Nanobody variants against Gar1

The target is Gar1, a component of the H/ACA RNA-protein complex, from Methanohalophilus.

Target sequence: MKRLGVVSHLIGGRKLIVKGSESMAFCNIKDLPRKGSAVLDKKVARIGKVSDIIGPTAQPYIVVKIFSDVPDSKIKSWIREKVYVK

Starting nanobody, numbered sequentially along the chain: QVQLVESGGALVQPGGSLRLSCAASGFTSDQYTTRWYRQAPGKEREWVAGIVSDDGDAKYEDSVKGRFTISRDDARNTVYLQMNSLKPEDTAVYYCAKSFDDYSDTRIEYWGQGTQVTVSS

The predicted pose of the binder on its target:
């Protein structure tokens, strides 16, 4: 798995905004995470899927839709944590 | 039907070693993650280690880094947890869990029944 970035904040209660890693800056579209890619926390737990990639090419942000069975209290625990993609 | 069976738990003296196995049957996907958890009496279940099936990346809880090693044998559909330099605080029931993607918003996750590890003089 490769690092996706650091979770910046939560929107809409169940979406994480991840500040993309430096390696994603100015990447070709094929080198960015694909929509629907599984997202993992530091404990290798599946937490959600990539739903969108937004922001400027110099600093991509990744929108992660959290799985519906994840408790809301758990979602907040990922703020400021590193997350990964397969 | 998917089955996970942990094995290898035993009574061992401090400083000893054990290797736990998580054998899986009935899995049809090669894209999964495997994680080890443990639960000591009176405590919440805590994460120990995890491994990704694709590239073999492994992550460890801080208190076990350098002592525990997670590995896999794809031919036997088995994940191992090699535990070295065991301490009394490692005493717990150890569980493996496997999860993979599906096409929905819900992850699919399977758990074993656990194997007891006891570290005492």

All structures and outcomes here are computed from models of the binding interface, not measured.

The starting nanobody is the first incumbent, the design to beat. Its T33 packs against Gar1 V44 and hydrogen-bonds to that residue's backbone, while its S99 backbone bonds to Gar1 R46. What does T33F+S99T do?

Result: It is predicted to be very harmful, and no reliable complex emerges. A phenyl ring may be too large beside Gar1 V44, though either change could be responsible.

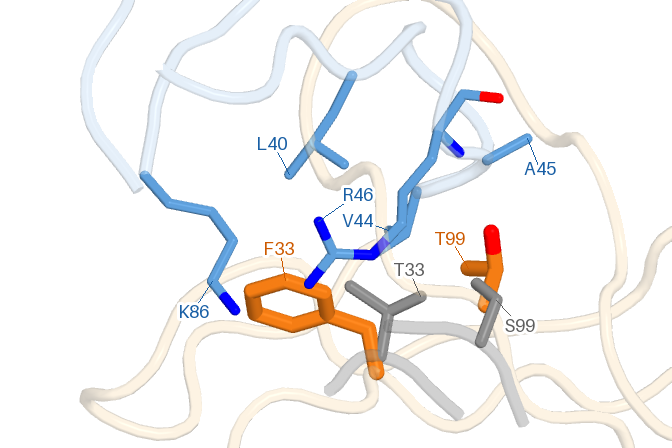
T33F+S99T overlaid on the incumbent's pose near Gar1 V44 and R46, with old side chains gray, new ones orange and target residues blue. The close-ups each come from a single predicted structure, whose polar contacts are dashed; the text goes by what most predictions agree on, which may be fewer bonds.

In CDR2, binder D55 and D57 both hydrogen-bond to the backbone of Gar1 M1. How does D55Y+D57M fare?

Result: Predicted affinity decreases sharply, leaving the pose uncertain. Bulkier, less polar side chains probably suit this stretch of backbone poorly.

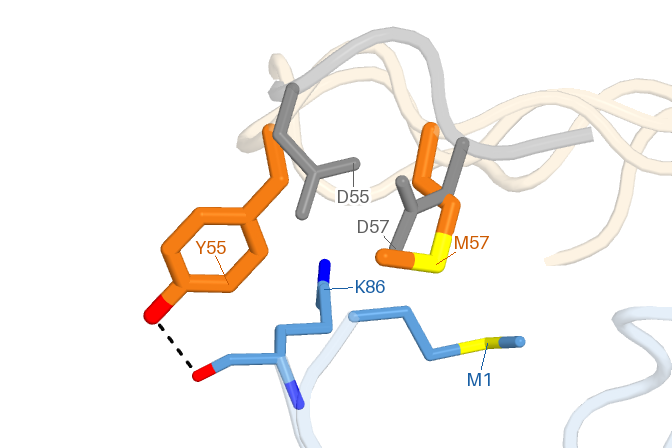
D55Y+D57M near Gar1 M1 and K86.

In CDR3, binder D101 forms a salt bridge with Gar1 R46, while binder D105 pairs with Gar1 K65 and bonds backbone to backbone with Gar1 S68. What follows from D101E+D105L?

Result: The predicted effect is negative. E101 bridges Gar1 R46 and K49, and L105 rests against that lysine, but the D105 bonds disappear, as do backbone bonds from binder D102 and S104 to it. The added salt bridge apparently cannot repay these losses.

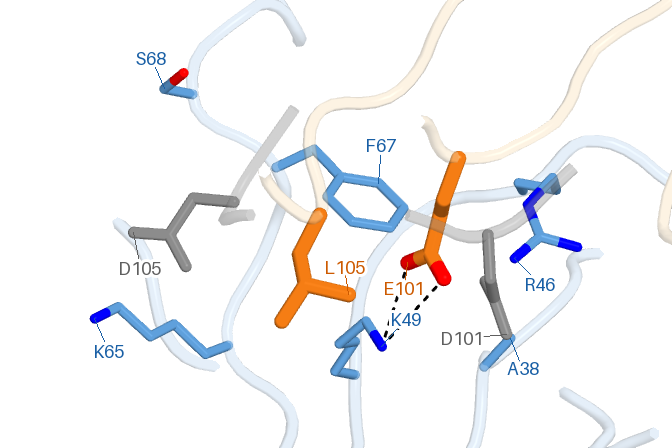
D101E+D105L among Gar1 R46, K49, K65 and S68.

Binder D55 bonds to the Gar1 M1 backbone, whereas binder F100 only grazes Gar1 R46. What about D55L+F100P?

Result: The mutant is disfavored by the calculation and has no dependable pose. Leucine's side chain cannot hydrogen-bond, and proline may distort CDR3.

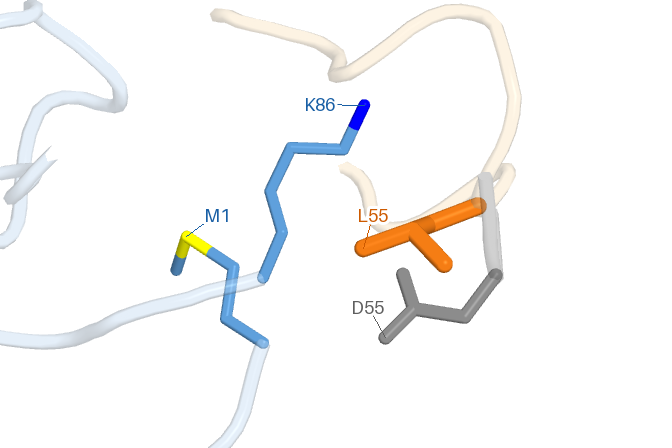
D55L beside Gar1 M1 and K86.

Binder V52 lies against Gar1 M1 and K86, and binder D101 pairs with Gar1 R46. Where does V52A+D101F lead?

Result: It is predicted to impair binding severely. No trustworthy pose is available, but reduced packing and a missing charge pair are plausible causes.

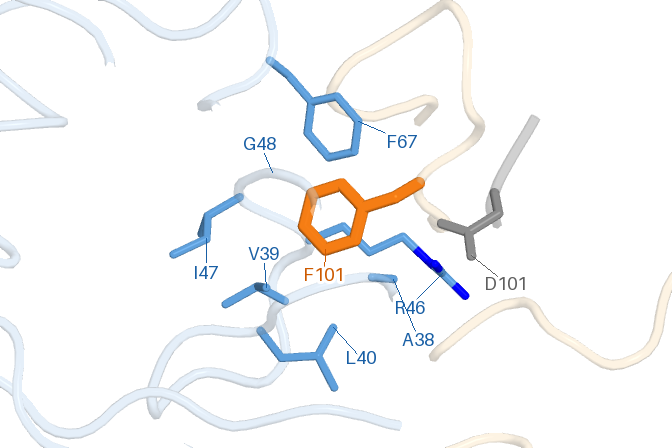
D101F overlaid on the incumbent's pose near Gar1 A38, R46 and F67.

Binder D57 contacts Gar1 M1. Binder R107 bonds to the backbone of Gar1 R46, leans on its F67 and forms a salt bridge with its D69. What does D57V+R107F bring?

Result: The predicted effect is strongly negative, with no settled placement. Neither new side chain can make the old polar bonds, which may explain the drop.

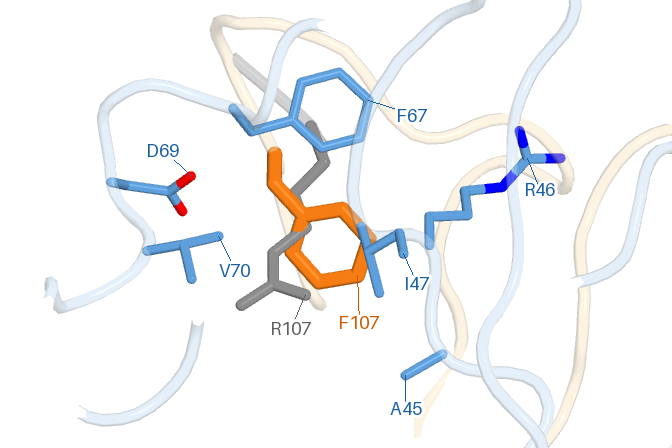
R107F overlaid on the incumbent's pose near Gar1 R46, F67 and D69.

Binder T33 bonds to the Gar1 V44 backbone, and binder Y103 brushes Gar1 K49. How does T33V+Y103D compare?

Result: Predicted affinity increases greatly, and this mutant becomes the incumbent. V33 nestles against Gar1 L40, V44 and R46, and the D103 backbone bonds to Gar1 K49. Binder S53 and F100 gain hydrogen bonds to Gar1 K86 and R46 respectively, although binder R107 loses its salt bridge. Valine, threonine's size but nonpolar, probably suits the hydrophobic patch, and aspartate may suit the basic surroundings. Their contributions cannot be separated.

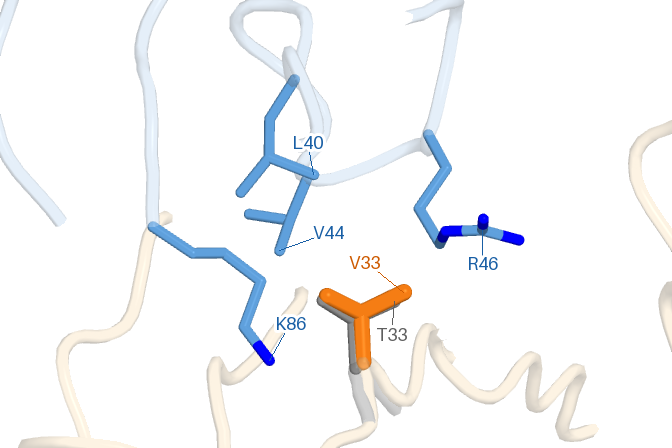
T33V among Gar1 L40, V44, R46 and K86.

Binder K59 now lies against Gar1 M1, K42, V44 and Y84, and the binder D105 backbone bonds to Gar1 S68. What happens with K59D+D105F?

Result: It is predicted to be harmful, and the nanobody sits differently. D59 pairs with Gar1 K82 and bonds to its Y84, while F105 meets Gar1 A38, R46 and F67. These attractive contacts seem to cost a better overall arrangement.

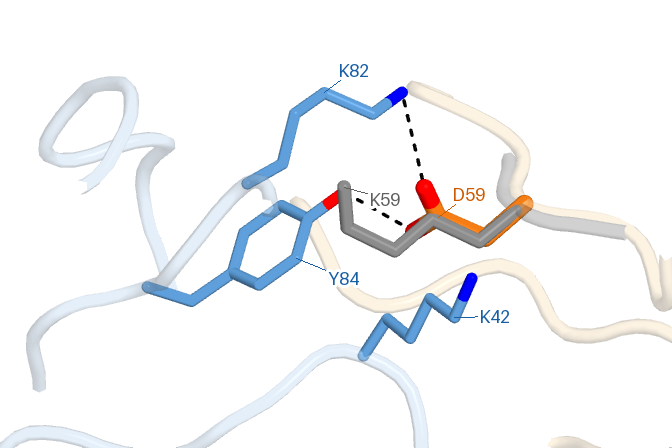
K59D near Gar1 K42, K82 and Y84, with the incumbent overlaid on the new pose.

Binder G50 scarcely reaches Gar1 V44, and binder D57 still bonds to Gar1 M1. What comes of G50A+D57T?

Result: The calculation strongly disfavors it and finds no convincing pose. Position 50 may lack room for a methyl group, or branching may fit badly at 57.

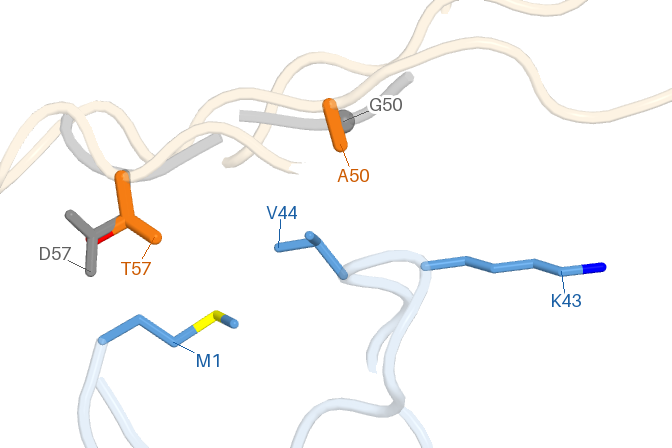
G50A+D57T near Gar1 M1, K43 and V44.

In CDR1, binder Q31 hydrogen-bonds to Gar1 K86, and binder V33 covers Gar1 L40, V44 and R46. How does Q31D+V33F do?

Result: Predicted affinity decreases steeply, and the complex is unresolved. Both mutants carrying F33 fare badly, suggesting a size limit, though neither tests it alone.

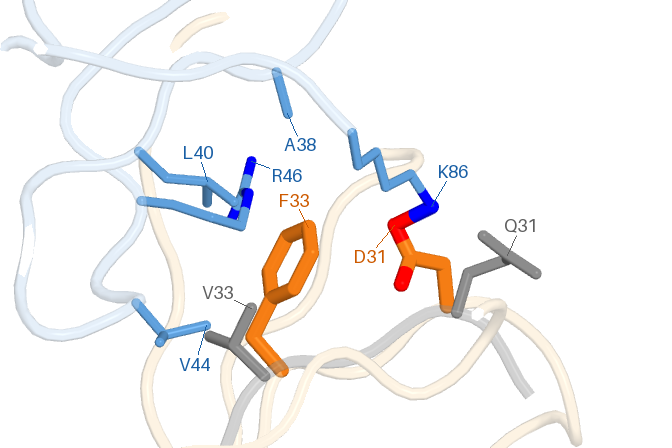
Q31D+V33F near Gar1 L40, V44, R46 and K86.

Binder I51 has only glancing contact with Gar1 V44, while binder R107 engages Gar1 R46, F67 and D69. What is the effect of I51F+R107F?

Result: It is predicted to be very harmful, without a credible pose. Phenylalanine cannot replace arginine's side-chain hydrogen bonding, and a ring at 51 might disturb the nanobody's own packing.

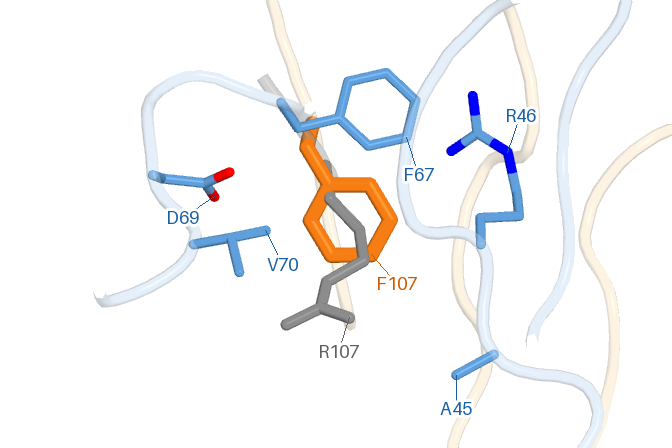
R107F overlaid on the incumbent's pose beside Gar1 R46, F67, D69 and V70.

Binder D57 both touches Gar1 M1 and bonds to its backbone, while binder I108 has no lasting target contact. What does D57S+I108R do?

Result: It is predicted to improve binding, and both changes join the incumbent. S57 keeps the backbone bond, and R108 just skims Gar1 R46. Elsewhere, binder S99 gains packing and a hydrogen bond with Gar1 R46, and binder D105 gains a bond to Gar1 S68, while binder R107 stops packing against that arginine. The benefit may come indirectly from CDR3 settling, and neither change can claim it alone.

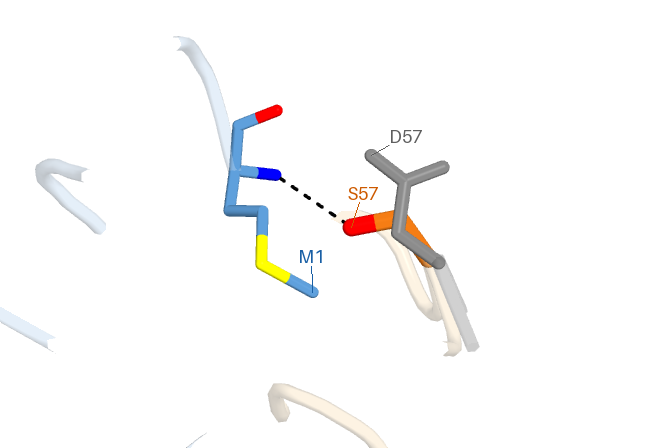
D57S beside Gar1 M1.

The binder S104 backbone bonds to Gar1 K49, and binder T106 rests on Gar1 D69. What about S104A+T106N?

Result: The predicted effect is strongly negative, and the placement is unreliable. The contacts do not explain so large a loss.

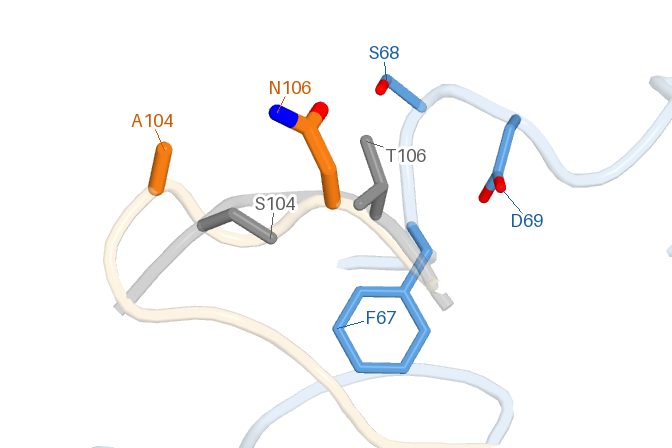
S104A+T106N overlaid on the incumbent's pose near Gar1 F67, S68 and D69.

Binder D101 now forms salt bridges with Gar1 R46 and K86, and binder S104 holds Gar1 K49 through its backbone. How does D101Y+S104G fare?

Result: It is predicted to impair binding greatly. Y101 lies against Gar1 R46 and F67 without the salt bridges, G104 makes no stable contact, and binder S53 and S99 lose their hydrogen bonds. Aromatic packing seems a poor substitute for charge here, and glycine may also loosen the loop.

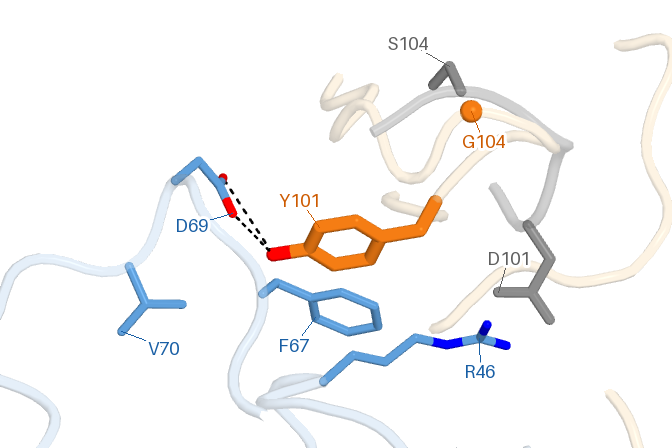
D101Y+S104G near Gar1 R46 and F67, with the incumbent overlaid on the new pose.

Binder Y32 lightly brushes Gar1 K86, and the binder D102 backbone bonds to Gar1 K49. Where does Y32L+D102Y lead?

Result: Predicted affinity decreases markedly, and no clear pose emerges. Removing an acid near a basic surface could matter, as could altered loop shapes.

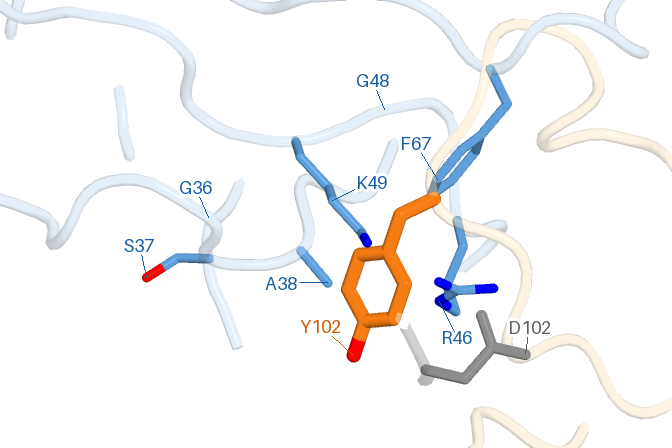
D102Y overlaid on the incumbent's pose near Gar1 A38, K49 and F67.

Binder V33 touches Gar1 L40, V44, R46 and K86, and binder S99 bonds to and lies against Gar1 R46. What happens when V33I+S99T adds a carbon to each?

Result: The mutant is disfavored by the calculation. I33 keeps the same partners, but T99 hardly reaches Gar1 R46, and binder S53 and D105 lose hydrogen bonds, although binder R35 gains one. The extra bulk probably nudges a close fit apart.

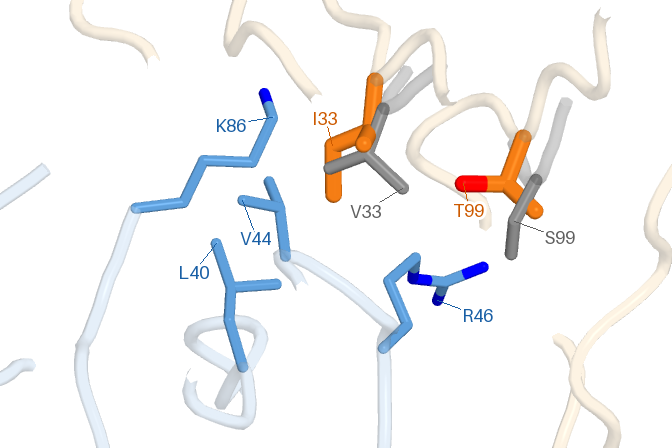
V33I+S99T among Gar1 L40, V44, R46 and K86.

Binder D54 forms a salt bridge with Gar1 K86, and the binder F100 backbone bonds to Gar1 R46. What does D54F+F100L bring?

Result: It is predicted to be very harmful, with the pose left in doubt. Losing the salt bridge is a likely cause, though leucine could also shift CDR3.

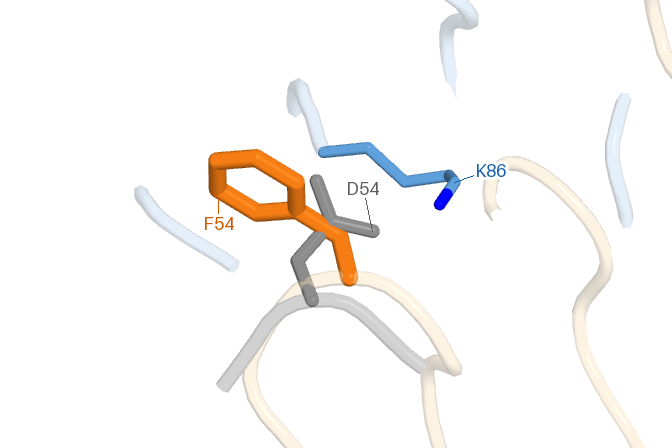
D54F overlaid on the incumbent's pose beside Gar1 K86.

The best design of the series carries T33V+D57S+Y103D+I108R, and its predicted binding is far better than that of the starting nanobody.

Final sequence: QVQLVESGGALVQPGGSLRLSCAASGFTSDQYVTRWYRQAPGKEREWVAGIVSDDGSAKYEDSVKGRFTISRDDARNTVYLQMNSLKPEDTAVYYCAKSFDDDSDTRREYWGQGTQVTVSS

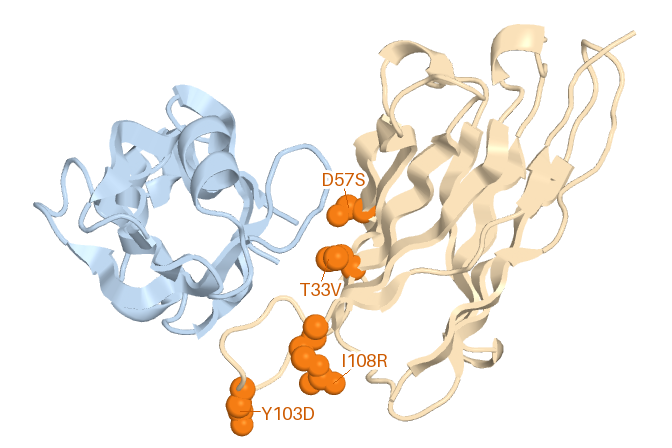
The whole final complex, with Gar1 pale blue, the nanobody pale orange and side chains that differ from the start as orange spheres.

What, then, does Gar1 want from a binder? The changes come in pairs, so preferences at single positions are inferences. The predictions favor a compact nonpolar side chain, valine, at binder position 33, against Gar1 L40 and V44, with binder R35, W47 and K59 covering the loop from Gar1 K42 to A45. They favor acids facing the basic residues: binder D54 toward Gar1 K86, and binder D101 toward both Gar1 R46 and K86.

Small polar groups are favored too, with binder D55 and S57 at the Gar1 M1 backbone and binder S99 at Gar1 R46. The preferred CDR3 offers backbone bonds to Gar1 R46, K49 and S68, and sets binder R107 against Gar1 F67 and D69. Binder D103 and R108 accompany the gains, but their own roles are unclear.

The predictions disfavor mutants that put aromatic rings at binder positions 33 or 107, trade the interface aspartates for large hydrophobic residues, or gain a local contact at the expense of the CDR3 backbone bonds.